Design review: a three-helix minibinder against the regulatory protein RecX from Burkholderiaceae

The most distinctive residue of this site is a tyrosine, an aromatic ring set among helices crowded with arginines. RecX proteins are known as regulators of the recombinase RecA, and the chain used here may be one domain of the full protein.

Target sequence: MSEAVFDAIAAKITEEPRLHGATKAVQQAAYRARRTGLKVLEKAAREREFDESVLKATFARYGMRLVRSASEYSIVADGDGLDIRRNIVKALRVYCRSRYMSAHNAARPSANRARADRRAELAAMGIDLARFREVCEVIDSTP

Starting binder, 66 residues: SLAEEFISIVKILAGNGEFESEEEKFETAEEALDLAEEFLDSQGESEESNEAFDKFLEIFSKIFFD

In silico complex, binder last:
Amino acid sequence: MSEAVFDAIAAKITEEPRLHGATKAVQQAAYRARRTGLKVLEKAAREREFDESVLKATFARYGMRLVRSASEYSIVADGDGLDIRRNIVKALRVYCRSRYMSAHNAARPSANRARADRRAELAAMGIDLARFREVCEVIDSTP
Amino acid sequence: SLAEEFISIVKILAGNGEFESEEEKFETAEEALDLAEEFLDSQGESEESNEAFDKFLEIFSKIFFD
């Protein structure tokens, strides 16, 4: 949900005084979504080397700005909390692919075997990845 | 719950972060991101789903950021 759409919904709810609590809940959800990305980036910056310029450019492609102030990172984004979380997943995917392209020539055959081993481990524990994905699709289709 | 199953699968995929290659590491990261997208699409916003996504981000950043 874009900031303009969010603002229009908030304005409509504010014009209906009995819905004031709903406006507050929507604003709090957007605030929480913005903070989730910050915690991930603070931890990554402190504990592991990462390419900040690539990450910033990647987040910018999805309408998110990574802003650093002292030792803290912030994400500035528009939309509701679910849309922001989806955009975080998209940005992380693009970032990981940029790192993967630089490693791509080194080890393709071993990755296939390791994936098979991990899927066998899931199956041994009674976890069916295909069934999990089917359940998610059914739940997604039921509003 | 689906949130608990989501996190259990992510933990198994991540393991202890020891991968045989960078390619395995990033292909596993992409699979975890696929699961996260499917989870978000199925759940809508709730305290349980938000907590699960926060845990996913913690695991993901700890294991897959270098």

The tyrosine is the target's Y100. Around it, R93, R97, R99, R118 and R119 make the surface strongly positive, while V89, L92, C96, L129 and F132 offer nonpolar patches between the charges. The starting binder met this mixture with many acidic residues and a set of nonpolar ones, spread over three helices. Every structure and every binding outcome described below was computed; none was measured. Each mutant was compared with the running best, which was replaced only when a mutant was predicted to bind better.

1. The first substitution was E24D, in binder helix 2. E24 packed on the target's A111 and A114 and formed a salt bridge with R118. The mutant was predicted to bind about as well as the starting design, which remained the running best. D24 kept the salt bridge with R118 and the contact with A114, but not the one with A111. Both residues are acidic, so the retained charge pairing probably explains the small effect.

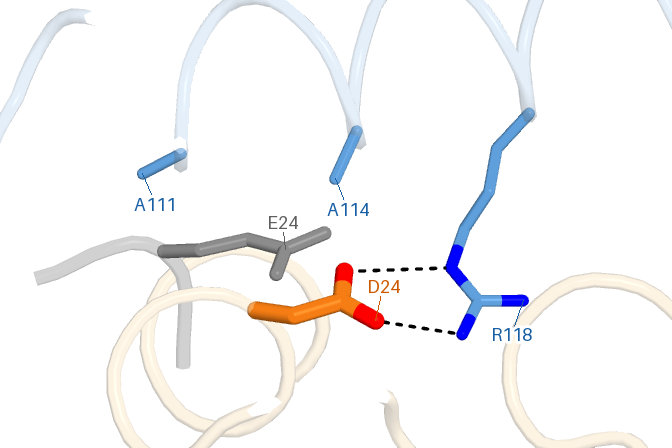
E24D in binder helix 2, with the old side chain in gray, the new one in orange and the target's A111, A114 and R118 in blue. These views use one predicted model apiece and draw its polar contacts as dashes; the description keeps to bonds found in a majority of the models.

2. I9L changed a residue of binder helix 1 that packed on the target's L122, I127, L129 and F132. Predicted binding was essentially unchanged, and the running best stayed in place. L9 still packed on I127 and F132, though it no longer touched L122 or L129. Isoleucine and leucine are similar in size and equally nonpolar, which likely made the exchange tolerable.

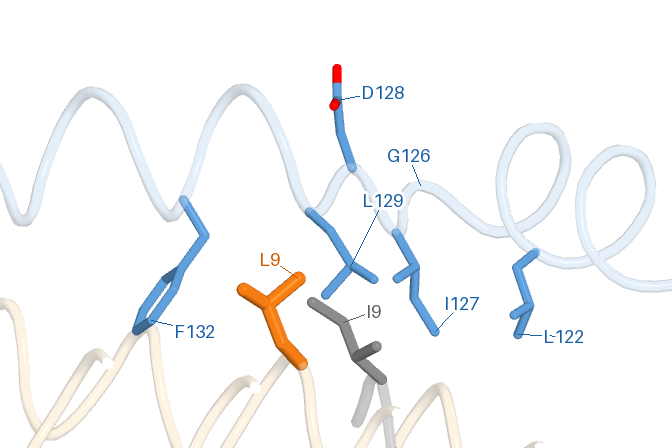
I9L in binder helix 1, near the target's L122, I127, L129 and F132.

3. Two substitutions came together: E20Y, in the loop before helix 2, and L33W, in helix 2. E20 had only marginal contact with the target's S110 and A114, whereas L33 packed on V89, L92 and R93. This mutant was predicted to bind more weakly, and it was dropped. The model gave no pose reliable enough to show new contacts. Tryptophan's bulk may have been too much for the space around L33, but the pair was never separated, so E20Y may share the blame.

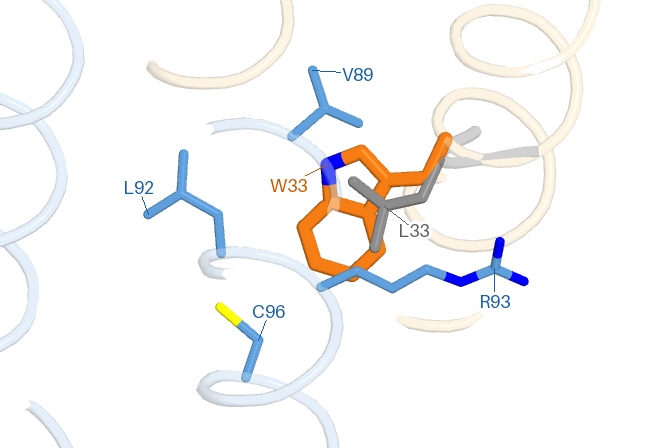
L33W in binder helix 2, beside the target's V89, L92, R93 and C96.

4. L33E returned to the same position, this time alone. In the running best, L33 still packed on the target's V89, L92 and R93. The substitution was predicted to impair binding severely, and it was not kept. Again no trustworthy pose was available. The likely reason is that glutamate puts a charge where the target presents the nonpolar V89 and L92, a cost that the nearby R93 apparently did not repay.

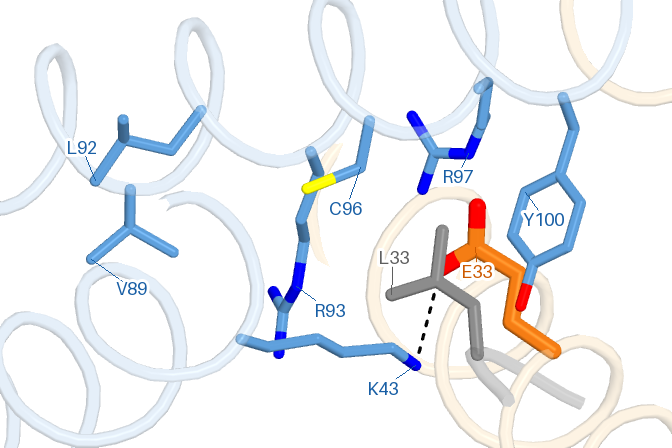
L33E in binder helix 2, with the target's V89, L92, R93 and C96 among the residues drawn.

5. I12V shortened a nonpolar side chain in helix 1 of the binder. I12 packed on the target's E121, L122 and M125. The mutant was predicted to bind better and became the new running best. V12 kept all three contacts, and its backbone gained a hydrogen bond to R118. Elsewhere, the binder's E22 and K25 came to pack on Y100. Valine evidently filled the spot well enough, but the contacts do not show clearly why it should be better than isoleucine.

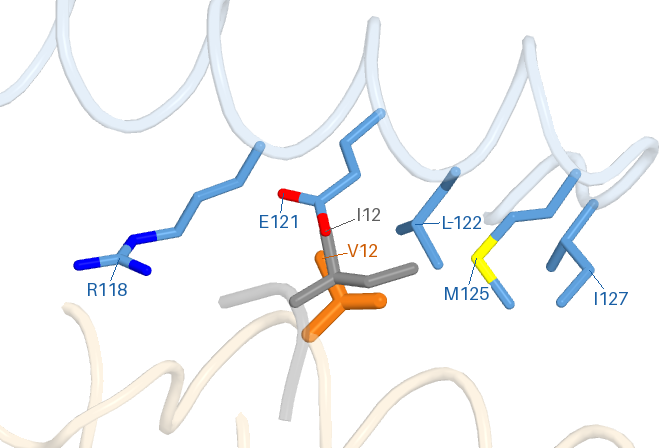
I12V in binder helix 1, facing the target's R118, E121, L122 and M125.

6. F65M was made near the binder's C-terminus, where F65 packed on the target's L92 and Y95. It was predicted to bind about equally well, so the running best did not change. M65 packed on the same two residues. Methionine is not aromatic, but it is large and nonpolar, and that seems to have been enough here.

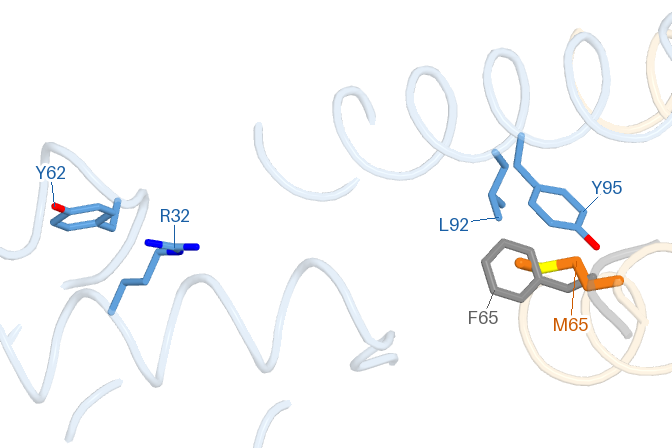
F65M near the binder's C-terminus, beside the target's L92 and Y95.

7. The next mutant combined L2M, in helix 1, with D34H, in helix 2. L2 packed on the target's F132 and C136, and D34 formed a salt bridge with R93. Together the substitutions were predicted to impair binding, and neither was carried forward. M2 packed on F132 and V135, while H34 only packed on R93. Losing the acid opposite R93 is a plausible cause, although the trial cannot separate it from the change at position 2.

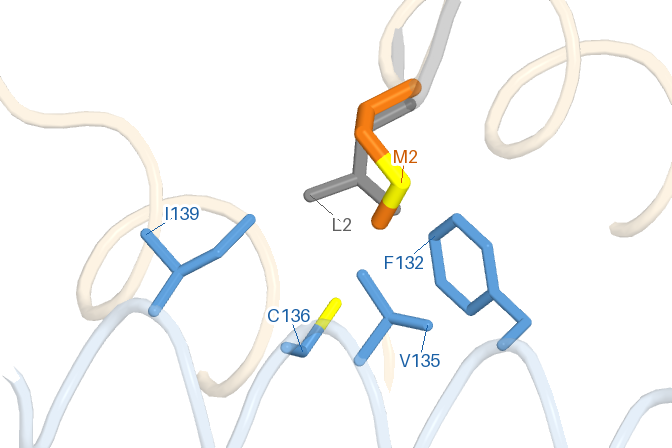
L2M in binder helix 1, with the old binder laid onto the new pose, near the target's F132, V135 and C136.

8. D41N replaced an acid in helix 2 of the binder with its neutral, similarly sized amide. D41 formed a salt bridge with the target's R86. The mutant was predicted to bind more weakly, and D41 was retained. N41 still made a hydrogen bond to R86, and the binder's E23 gained contacts with Y100 and H104. Those gains apparently did not make up for the lost negative charge beside an arginine.

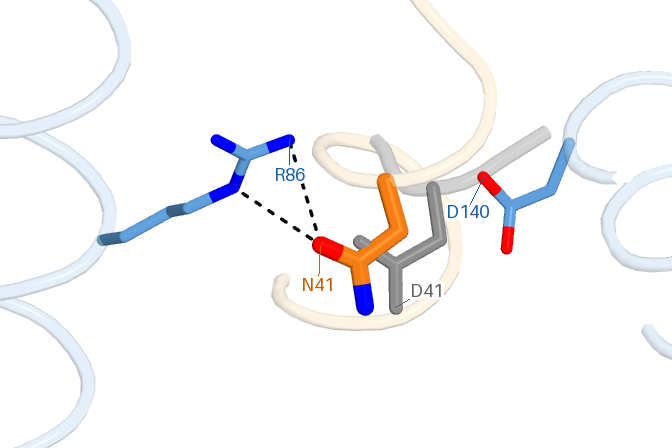
D41N in binder helix 2, opposite the target's R86, with D140 nearby.

9. F26Y added a single hydroxyl group to an aromatic residue in helix 2. F26 packed on the target's C96, R97, Y100 and A103, close to the middle of the site. Binding was predicted to be far weaker, and the phenylalanine stayed. No confident model of the new contacts was obtained. The added polar group may have been poorly accommodated in this packed position, since size and aromaticity were otherwise nearly preserved.

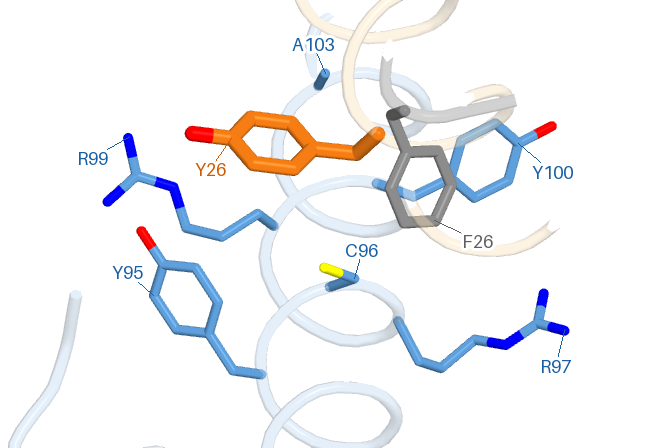
F26Y in binder helix 2, among the target's C96, R97, Y100 and A103.

10. E38R and F39L were neighboring substitutions in helix 2. E38 packed on the target's R133 and formed a salt bridge with it; F39 packed on F132. The double mutant was predicted to bind much more weakly, leaving the running best untouched. Its pose was too uncertain to read. Arginine at position 38 would replace attraction to R133 with repulsion, a likely problem, but the loss of the ring at position 39 could also have contributed.

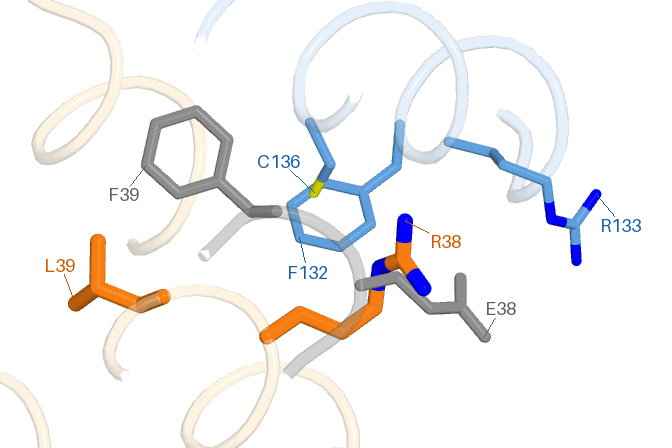
E38R and F39L in binder helix 2, near the target's F132 and R133.

11. E27R, in helix 2, was joined by N50P, in helix 3. E27 formed a salt bridge with the target's R115, and N50 packed on R85. The pair was predicted to bind about as well as the running best, which was kept. R27 hydrogen-bonded to Y100 and packed on it, but lay close to the like-charged R115. P50 packed on V26 and A30 instead of R85. Gains and losses may have offset each other, though the contacts do not settle the matter.

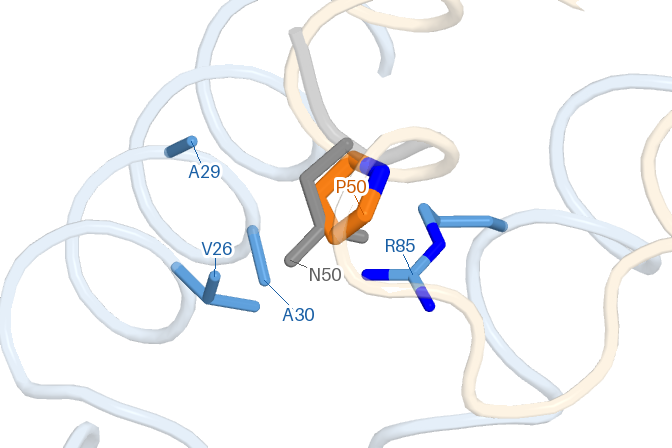
N50P in binder helix 3, with the old binder laid onto the new pose, near the target's V26, A30 and R85.

12. D54E lengthened an acidic side chain in helix 3 by one carbon. In the running best, D54 had no steady contact with the target. The mutant was predicted to bind more tightly and became the new running best. E54 formed a salt bridge with the target's R32, a hydrogen bond to T36, and packing contacts with R32, A33 and T36. The extra length probably let the same charge engage residues that aspartate did not hold steadily.

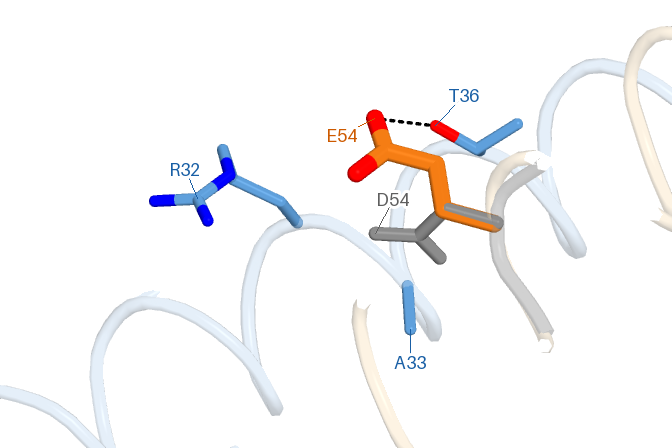
D54E in binder helix 3, with the old binder laid onto the new pose, facing the target's R32, A33 and T36.

13. E24D came back, now together with L33F; both lie in helix 2. E24 packed on the target's A114 and formed a salt bridge with R118, and L33 packed on V89, L92 and R93. This mutant was predicted to improve binding, and both substitutions entered the running best. D24 kept the salt bridge and packed on A111, while F33 kept its neighbors and added C96. Because E24D alone had been neutral in an earlier background, the larger nonpolar ring at position 33 is the likelier source of the gain, though this was not isolated.

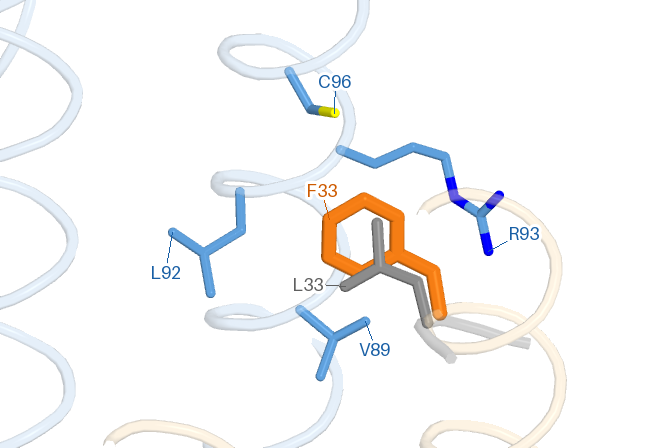
L33F in binder helix 2, packed among the target's V89, L92, R93 and C96.

14. Q43M, in a loop, was paired with F53I, in helix 3. Q43 made slight contact with the target's R18 and R85, while F53 packed on R85, I88 and V89. Predicted binding became far weaker, and the pair was rejected. M43 still made only slight contact with R85, and I53 held no steady contact with the target. Loss of the broad aromatic ring at position 53 is the probable cause, but Q43M was not tested separately.

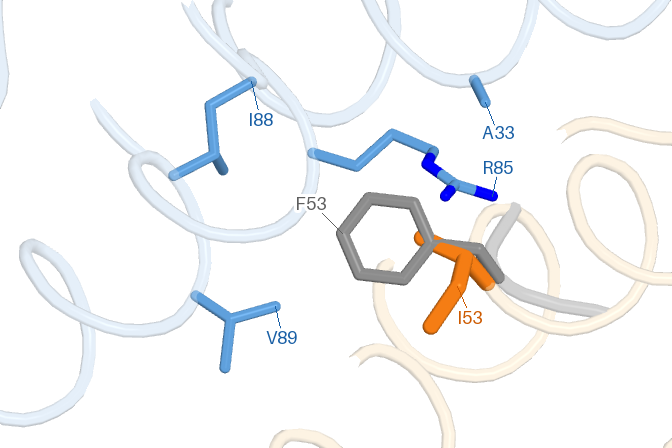
F53I in binder helix 3, near the target's R85, I88 and V89.

15. E5L was made in helix 1, where E5 packed on the target's I127 and F132 and formed a salt bridge with R131. It was predicted to bind worse, so E5 remained. L5 kept the packing on I127 and F132 but had no charge to pair with R131. With the nonpolar contacts preserved, the missing salt bridge is the simplest explanation.

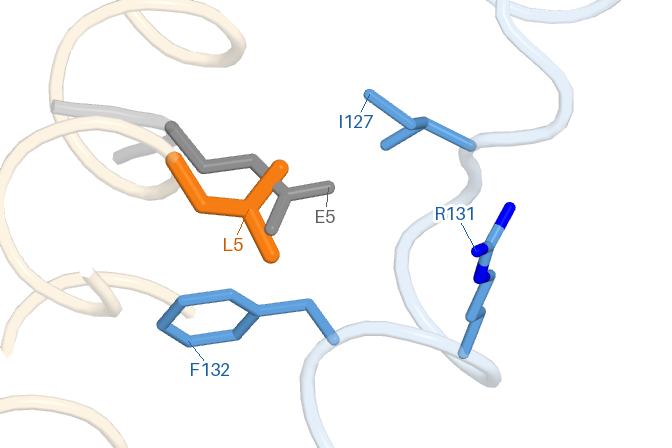
E5L in binder helix 1, beside the target's I127, R131 and F132.

16. L13K, in helix 1, accompanied F19S, in the loop that follows. L13 had only a marginal contact with the target's R118, and F19 packed on that same arginine. The double mutant was predicted to bind more weakly and was set aside. Neither new residue held a steady contact, and the whole pose shifted. A positive lysine near R118 and a small serine in place of a ring are both plausible causes, and the trial does not separate them.

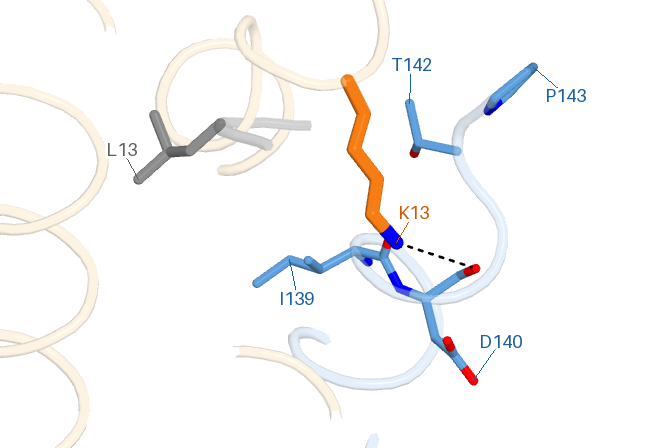
L13K in binder helix 1, with the old binder laid onto the new pose, near the target's I139 and D140.

17. E31L exchanged an acid for a nonpolar residue in helix 2. E31 formed a salt bridge with the target's R119. The mutant was predicted to impair binding, and the running best stood. L31 packed on L129, and some neighboring contacts were rearranged. One new nonpolar contact seems not to have compensated for the lost charge pairing with R119.

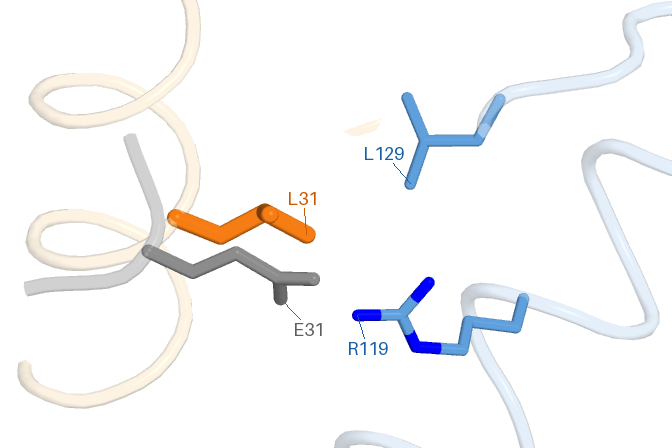
E31L in binder helix 2, near the target's R119 and L129.

18. L2F, in helix 1, was combined with E45G, in the loop before helix 3. L2 packed on the target's F132, V135 and C136. E45 packed on R18 and L19 and formed salt bridges with R18, R34 and R85, despite lying near the like-charged D83. The pair was predicted to bind worse and was not adopted. F2 gained packing on A8 and I139, but G45 kept only a slight contact with L82. Removing an acid that served three arginines probably outweighed the extra packing, although the two effects were not isolated.

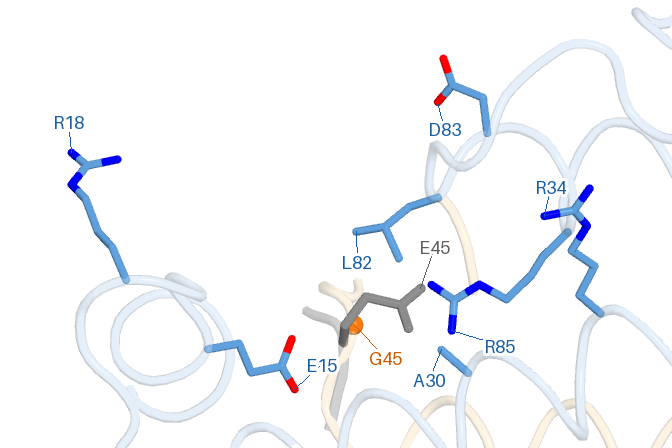
E45G in the loop before binder helix 3, near the target's R18, R34, D83 and R85.

The overall best was the running best established in trial 13: the starting design with I12V, D54E, E24D and L33F. It was predicted to bind much more tightly than the starting design.

Final binder: SLAEEFISIVKVLAGNGEFESEEDKFETAEEAFDLAEEFLDSQGESEESNEAFEKFLEIFSKIFFD

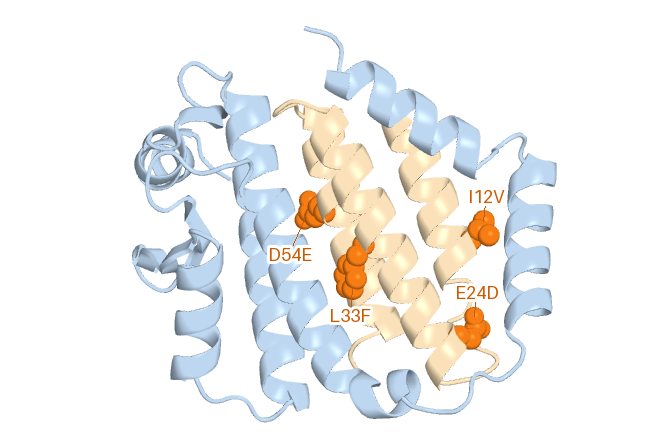
The whole final complex, with the target in pale blue, the binder in pale orange and the side chains that differ from the start as orange spheres.

What this target wants from a binder, as far as these predictions go, is a nonpolar core surrounded by well-placed acids. At the center, position 33 favors a nonpolar side chain against the target's V89, L92 and C96: phenylalanine looked best, leucine served, glutamate was strongly disfavored, and tryptophan did poorly in a pair. Position 26 favors phenylalanine beside Y100, without tyrosine's hydroxyl. Position 53 appears to need its aromatic ring against R85, I88 and V89, with the doubt that Q43M was changed alongside it. Positions 9 and 65 are more forgiving, provided they stay nonpolar, and position 12 favors valine.

Around that core, the predictions favor keeping acids at position 5 for R131, position 31 for R119 and position 41 for R86; each was changed alone, and each change weakened predicted binding. Position 24 accepts either acid opposite R118, while position 54 favors the longer glutamate, which reaches R32 and T36. Acids at 34, 38 and 45 also look valuable opposite R93, R133 and the R18, R34 and R85 group, but the evidence there comes only from paired substitutions.

The main things to avoid are charge or added polarity in the nonpolar core, and the removal of acids that face arginines. Added positive charge is a risk on so positive a surface, though not a uniform one: arginine at position 27, paired with N50P, was predicted to be neutral.